# Substitutions in a minibinder against a Sesamum pectinesterase inhibitor domain

The starting design was a 78-residue helical minibinder directed at a pectinesterase inhibitor domain-containing protein from Sesamum.

Target sequence: MNMAQNQARFTHNKIWALHEKIEDSTRNLNLIKQKQRYYKCHVKFSDVRRRLTEAKMGMLKGNSTSVRFYVSMAVNQAGSCEAEFGNPPRPPPAVAKDFGRLGDVCSIILAICDKV

Starting design: MTLEERIYREKSNSVEKVLDRYEKVREKGEQTPEARKRAIQRDFTAYMERSARRFGVSLKAVAKIALKAAIAEAEAIV

A model of the two together, with the target as the first chain:
Amino acid sequence: MNMAQNQARFTHNKIWALHEKIEDSTRNLNLIKQKQRYYKCHVKFSDVRRRLTEAKMGMLKGNSTSVRFYVSMAVNQAGSCEAEFGNPPRPPPAVAKDFGRLGDVCSIILAICDKV
Amino acid sequence: MTLEERIYREKSNSVEKVLDRYEKVREKGEQTPEARKRAIQRDFTAYMERSARRFGVSLKAVAKIALKAAIAEAEAIV
Repeated sequence: MNMAQNQARFTHNKIWALHEKIEDSTRNLNLIKQKQRYYKCHVKFSDVRRRLTEAKMGMLKGNSTSVRFYVSMAVNQAGSCEAEFGNPPRPPPAVAKDFGRLGDVCSIILAICDKV
Repeated sequence: MTLEERIYREKSNSVEKVLDRYEKVREKGEQTPEARKRAIQRDFTAYMERSARRFGVSLKAVAKIALKAAIAEAEAIV
């Protein structure tokens, strides 16, 4: 569980850093769109982190149904963020790896929950 | 080393193997996220089944240890 939370926190902070590298005054249409996508993803990842915290609370209470529910919600929001970076422009390689890793870690957690 | 600790270590290695495998699959971009999710779940379940056979315990017992390990592993990372 905390591996997923740490990945989400890392990704959340990296998204915001990328958002801040694009100047507010830019006139480049692609950069304006990319900054908006980072902002939307930043908001979505605040929700991802919240849902993973809720999932951890369910895990501590021994409620695997609650864990599955909140982990699934977190995956959906991370997927929504990743979808914001459809073609074109695509997310930078550094964050693409982070998005994918979070989803894959959560998929492992869901597999565990299904067999408990 | 206890049986639980051995299962814990095998689970950590299996997590790493699955993550590495599907990172390469993701780089190819030929699979939908939904298909990748199902494939990961299938593969990790197979690892848990193998562990259950190796250590002579039920699949449910392996899954309970794996869930417990996920909590403890995360605390160790901090």

All structures and outcomes described here are unverified predictions from a structural model, not measurements.

The binder laid three helices against the target, mainly along the stretch from target Lys97 to Val116. Binder Val15, Val18, Leu19 and Phe44 surrounded target Ile108, while binder Phe44, Met48, Ala66 and Leu67 met target Ile112. Salt bridges joined binder Glu23 to target Lys97, and binder Arg26 and Arg36 to target Asp104. Each step made one substitution in the best design so far.

## Step 1: Ala70Arg

Binder Ala70, in helix 3, only grazed target Met1. The Ala70Arg substitution was predicted to preserve binding and was not kept. Arginine reached target Met59, but ordering a long, flexible side chain may have cost what the contact gained.

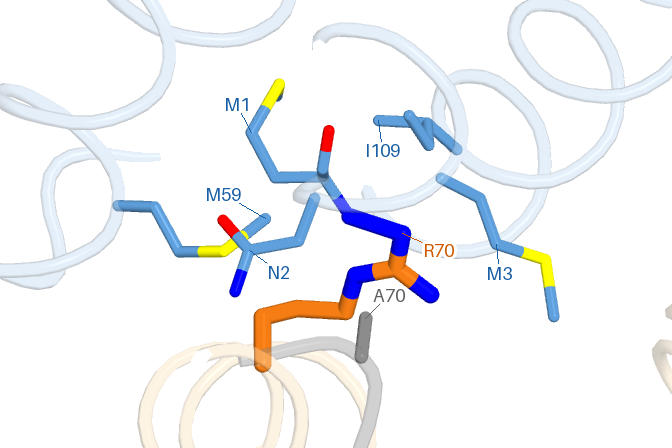
Ala70Arg near target Met1, Met59 and Ile109, with the old side chain gray, the new one orange and target residues blue. These views use one predicted model apiece and draw its polar contacts as dashes; the text follows the consensus of the predictions, so the two can differ.

## Step 2: Ile40Thr

Binder Ile40, in helix 2, rested against target Asp104 and Ser107. The Ile40Thr variant had lower predicted affinity than the best design so far and was dropped. Threonine kept both neighbors and hydrogen-bonded to Asp104, which probably did not repay the loss of nonpolar surface.

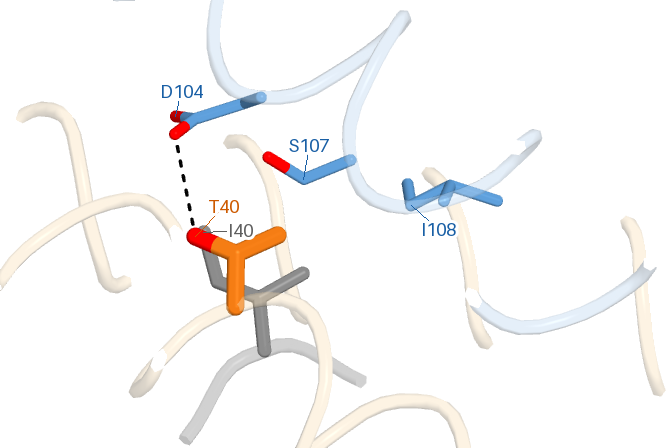
Ile40Thr with target Asp104, Ser107 and Ile108.

## Step 3: Leu59Val

Binder Leu59, in helix 3, lay against target Lys115. With valine there, the binder was expected to bind more weakly, so leucine stayed. The Lys115 contact persisted, leaving no obvious explanation, although valine is shorter and less suited to a helix.

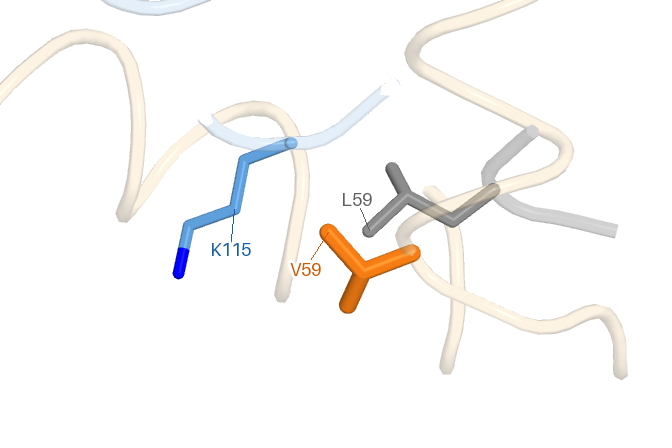
Leu59Val beside target Lys115.

## Step 4: Met48Trp

Binder Met48, in helix 2, contacted target Ile112 and Lys115. Met48Trp made a far poorer predicted binder and was discarded. The variant could not be placed reliably on the target, so its contacts were unknown. A rigid indole may not fit where flexible methionine did.

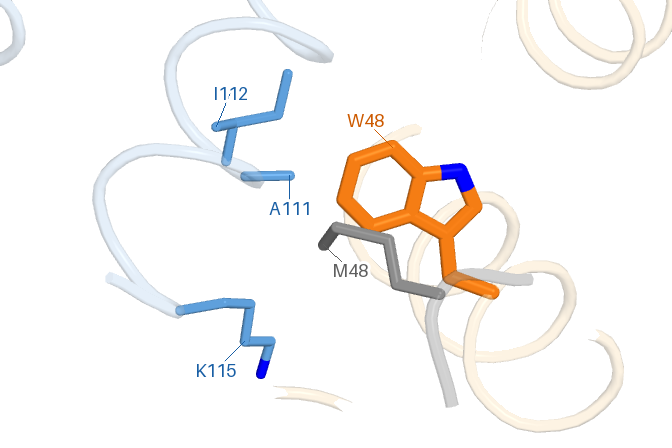
Met48Trp with target Ala111, Ile112 and Lys115.

## Step 5: Leu67Arg

Binder Leu67, in helix 3, sat against target Met59 and Ile112. The prediction for Leu67Arg was worse, and leucine was retained. Arginine left both residues for target Val116, suggesting that this hydrophobic patch was a poor home for a polar, charged group.

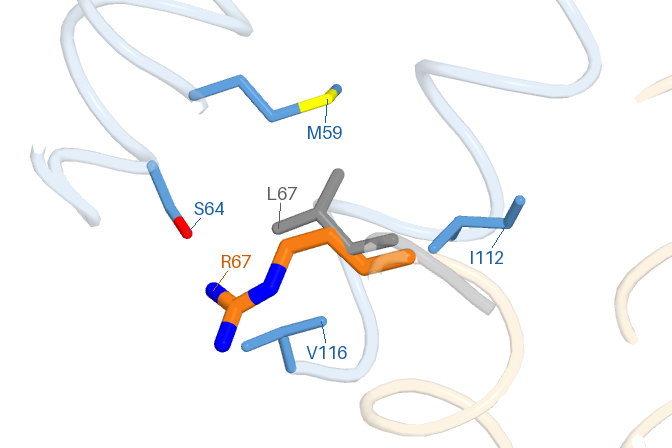
Leu67Arg with target Met59, Ser64, Ile112 and Val116.

## Step 6: Thr45Val

Binder Thr45, in helix 2, touched target Lys115. The Thr45Val binder was predicted to bind far more tightly and became the best design so far.

Valine kept the same partner, replacing a hydroxyl with a methyl that may better suit the lysine's aliphatic stem. Elsewhere, binder Gln41 gained a hydrogen bond to the backbone of target Ser107, binder Glu73 met target Val105, and binder Ile77 formed a backbone hydrogen bond with target Thr11. The benefit may therefore have come from better seating of the whole binder.

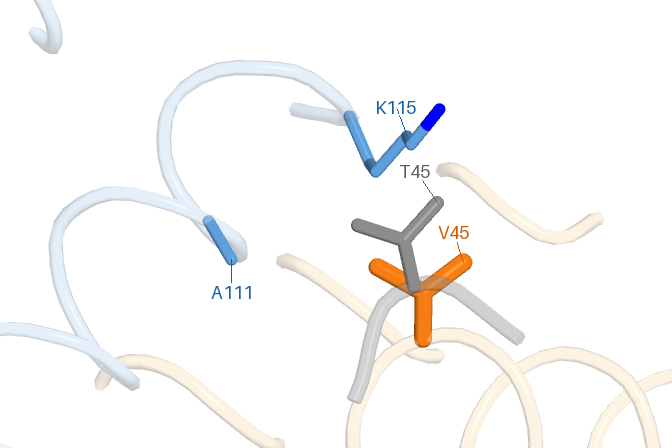
Thr45Val with target Ala111 and Lys115.

## Step 7: Asp20Ile

Binder Asp20, in helix 1, now formed a salt bridge with target Arg101. Introducing isoleucine left predicted binding about the same, and it was not adopted. Ile20 made no stable target contact, and binder Leu19 also lost Arg101. The bridge apparently contributed little on its own.

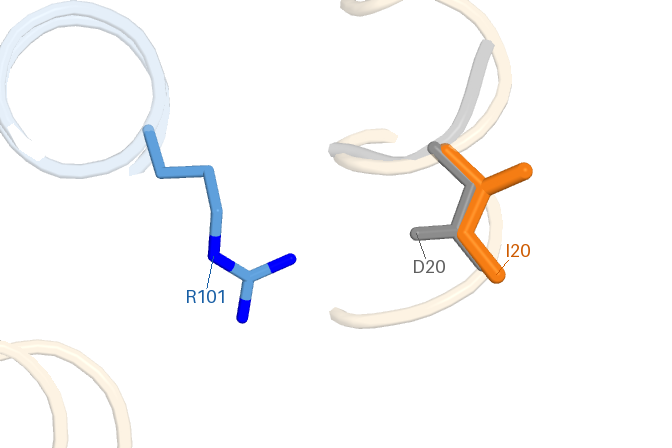
Asp20Ile near target Arg101.

## Step 8: Val78Tyr

Val78, the binder's last residue, lay among target Phe45, Val48, Arg49, Leu52 and Leu102. Its backbone hydrogen-bonded to target Arg49 and to the backbone of target His12. Computed affinity was lower for Val78Tyr, which was dropped. Tyrosine kept only Arg49 and Leu52, and binder Ala74 lost Leu52. The ring was probably too large for the pocket, displacing the terminus from His12.

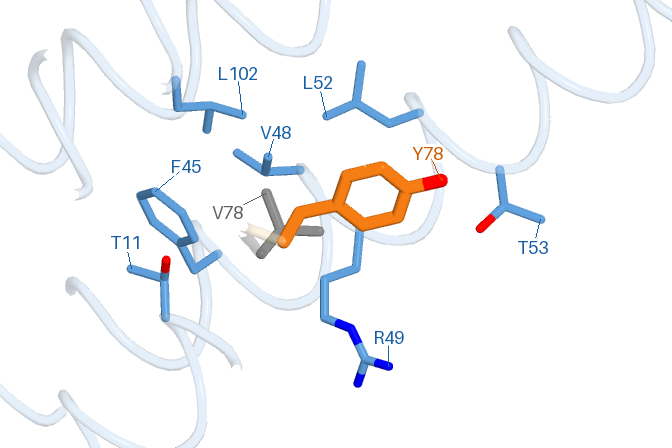
Val78Tyr with target Thr11, Phe45, Val48, Arg49, Leu52 and Leu102.

## Step 9: Ala63Phe

Binder Ala63, in helix 3, sat against target Lys115 and Val116. The Ala63Phe binder was expected to bind much more weakly and was set aside. Phenylalanine contacted target Ile112 and Lys115, but the binder shifted, separating its Met48 from Ile112 and its Leu19 and Asp20 from target Arg101. The ring likely acted as a wedge between closely spaced helices.

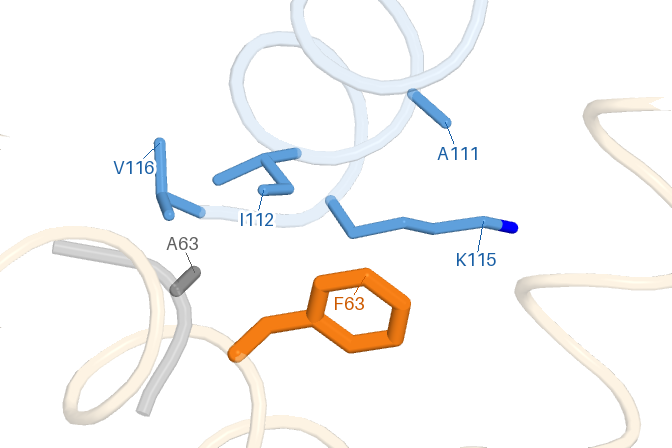
Ala63Phe with target Ala111, Ile112, Lys115 and Val116.

## Step 10: Val78Trp

Binder Val78 still occupied the pocket by target Phe45 and Leu102, with its backbone bonded to target His12. Relative to the best design so far, Val78Trp gave a poorer predicted binder and was not kept. Like tyrosine, tryptophan retained only target Arg49 and Leu52, again suggesting too little room for an aromatic ring.

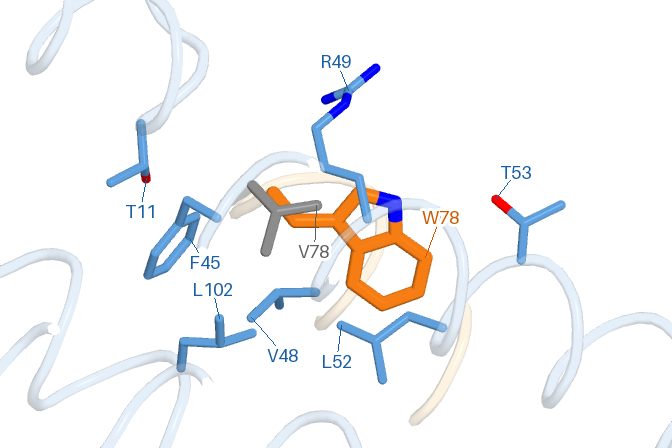
Val78Trp with target Thr11, Phe45, Val48, Arg49, Leu52 and Leu102.

## Step 11: Val78Ala

The same binder valine, lying between target Phe45, Val48, Arg49, Leu52 and Leu102, was replaced by alanine. The predicted result was better, and Val78Ala was carried forward alongside Thr45Val.

Of those residues, alanine touched only Phe45, but its backbone now hydrogen-bonded to the backbones of both target Thr11 and His12. Binder Ile77 also gained target Val105. A small side chain probably let the terminus settle into backbone pairing that was worth more than filling the pocket.

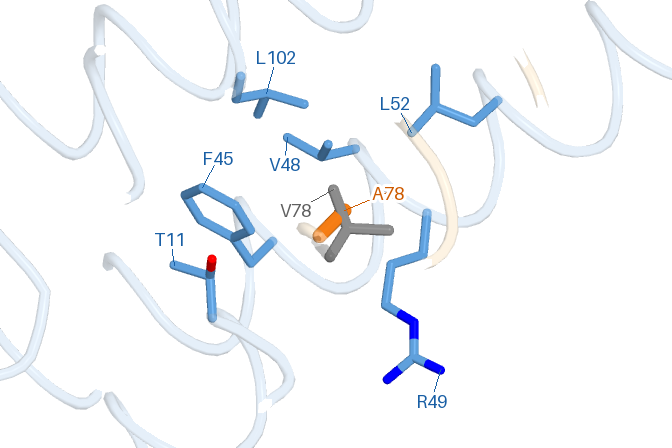
Val78Ala with target Thr11, Phe45, Val48, Arg49, Leu52 and Leu102.

## Step 12: Leu67Gln

Binder Leu67 now contacted target Met59, Val67 and Ile112. With Leu67Gln, the binder was modelled as binding far more loosely, so leucine stayed. Glutamine left that patch, hydrogen-bonding to target Ser64 and touching Val116. The binder moved, and its Glu16, Leu19 and Asp20 lost target Arg101. Since neutral glutamine and charged arginine both fared worse than leucine, the lost hydrophobic contact was the likely common cause.

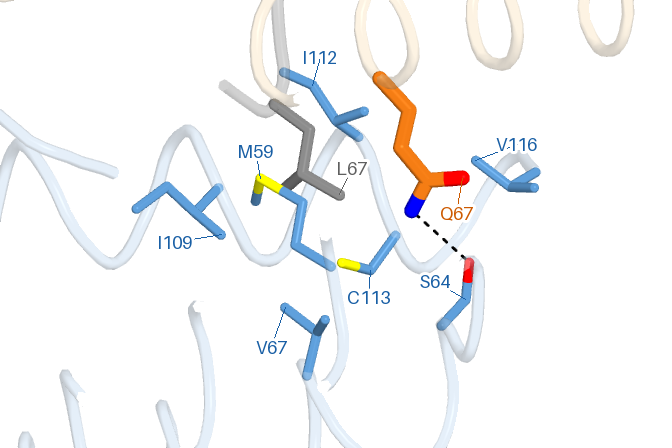
Leu67Gln with target Met59, Ser64, Val67, Ile112 and Val116.

## Step 13: Lys64Glu

Binder Lys64, in helix 3, lay against target Val116. The Lys64Glu substitution was predicted to loosen binding greatly and was discarded. Glutamate scarcely reached Val116, and binder Glu16, Leu67 and Ala78 lost target Arg101, Val67 and Phe45, respectively. The shorter side chain may have covered Val116 less well, and its negative charge may have been repelled if the target chain ends there in a free carboxylate.

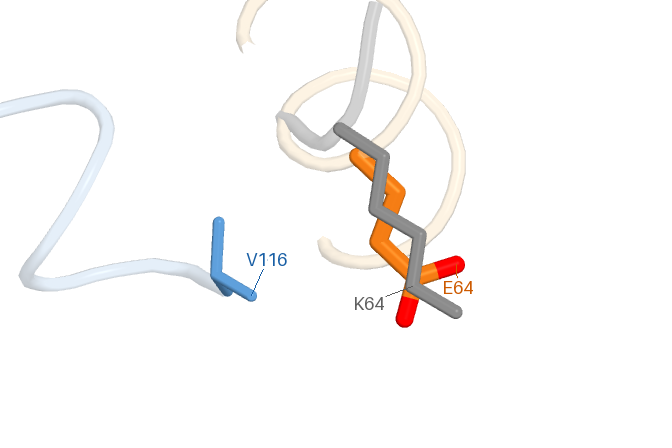
Lys64Glu near target Val116, with the old binder laid onto the new pose.

## Step 14: Ala78Leu

Binder Ala78 touched target Phe45 and paired with the backbones of target Thr11 and His12. The Ala78Leu variant had lower predicted affinity and was not retained. Leucine refilled the pocket that valine had occupied and kept the Thr11 bond. However, its His12 bond was lost, as was the backbone pairing of binder Ile77 with Thr11. Bulk again appeared to compete with backbone hydrogen bonding.

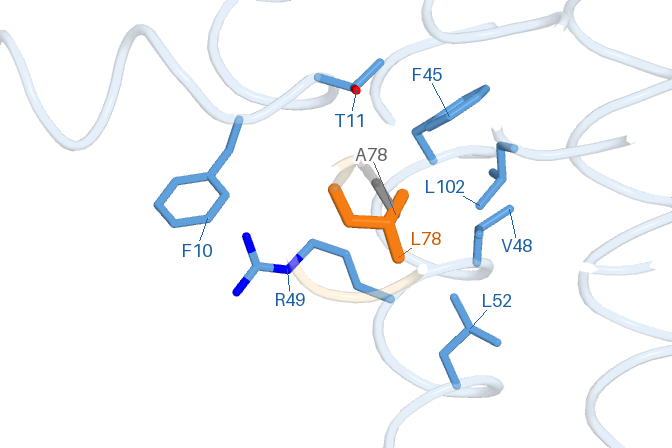
Ala78Leu with target Thr11, Phe45, Val48, Arg49, Leu52 and Leu102.

## Step 15: Gln41Ser

Binder Gln41, in helix 2, contacted target Ser107 and Ala111 and hydrogen-bonded to the Ser107 backbone. The Gln41Ser binder was expected to bind about as strongly as the best design so far, which stood unchanged. Serine made only marginal contact with either residue. The hydrogen bond was either dispensable or offset by new contacts, such as those of binder Val15 and Leu19 with target Ile108.

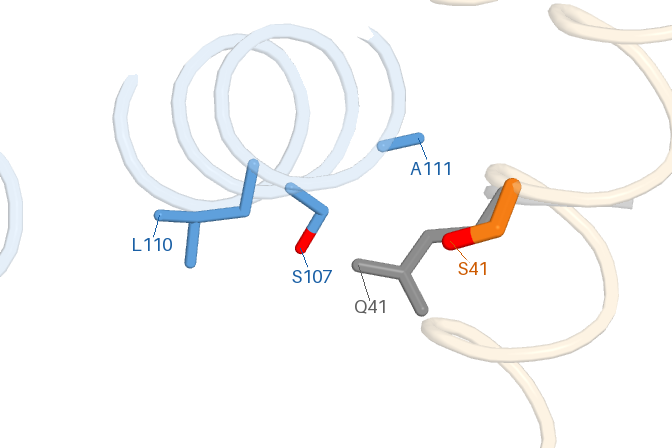
Gln41Ser with target Ser107, Leu110 and Ala111.

## Step 16: Val18Ile

Binder Val18, in helix 1, rested against target Ile108. Val18Ile made a much poorer predicted binder and was dropped. Although larger, isoleucine hardly met Ile108. The binder sat differently, and its Leu19, Asp20 and Glu23 lost contacts with target Arg101. One added carbon may have been enough to disturb a close fit.

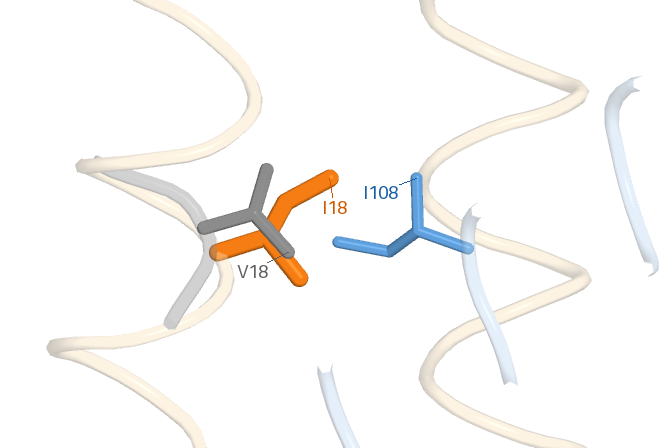
Val18Ile beside target Ile108.

## The final design

The best design overall was Thr45Val/Val78Ala. It was predicted to bind far better than the starting design, with a confidently modelled interface.

Final sequence: MTLEERIYREKSNSVEKVLDRYEKVREKGEQTPEARKRAIQRDFVAYMERSARRFGVSLKAVAKIALKAAIAEAEAIA

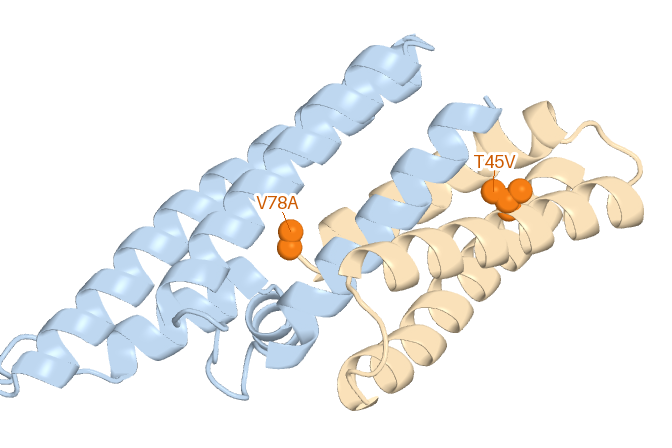
The final complex, with the target pale blue, the binder pale orange and the side chains that differ from the start as orange spheres.

## What the target wants from a binder

The predictions favored a closely fitted hydrophobic surface over target Ile108, Ile112, Lys115 and Val116, extending to Met59. On the binder, this meant Val18, Ile40, Val45, Met48, Leu59 and Leu67, together with the unvaried Phe44. Position 63 favored small alanine, and position 64 favored lysine over glutamate. Position 78 did best with alanine, apparently allowing backbone pairing with target Thr11 and His12.

Charged binder residues complemented target Lys97, Arg101 and Asp104, although Asp20 was replaceable, as were Gln41 and Ala70. The predictions argued against added bulk at binder positions 18, 48, 63 and 78, shortening Leu59, and polar side chains at 40, 45 and 67, even where these offered a new hydrogen bond.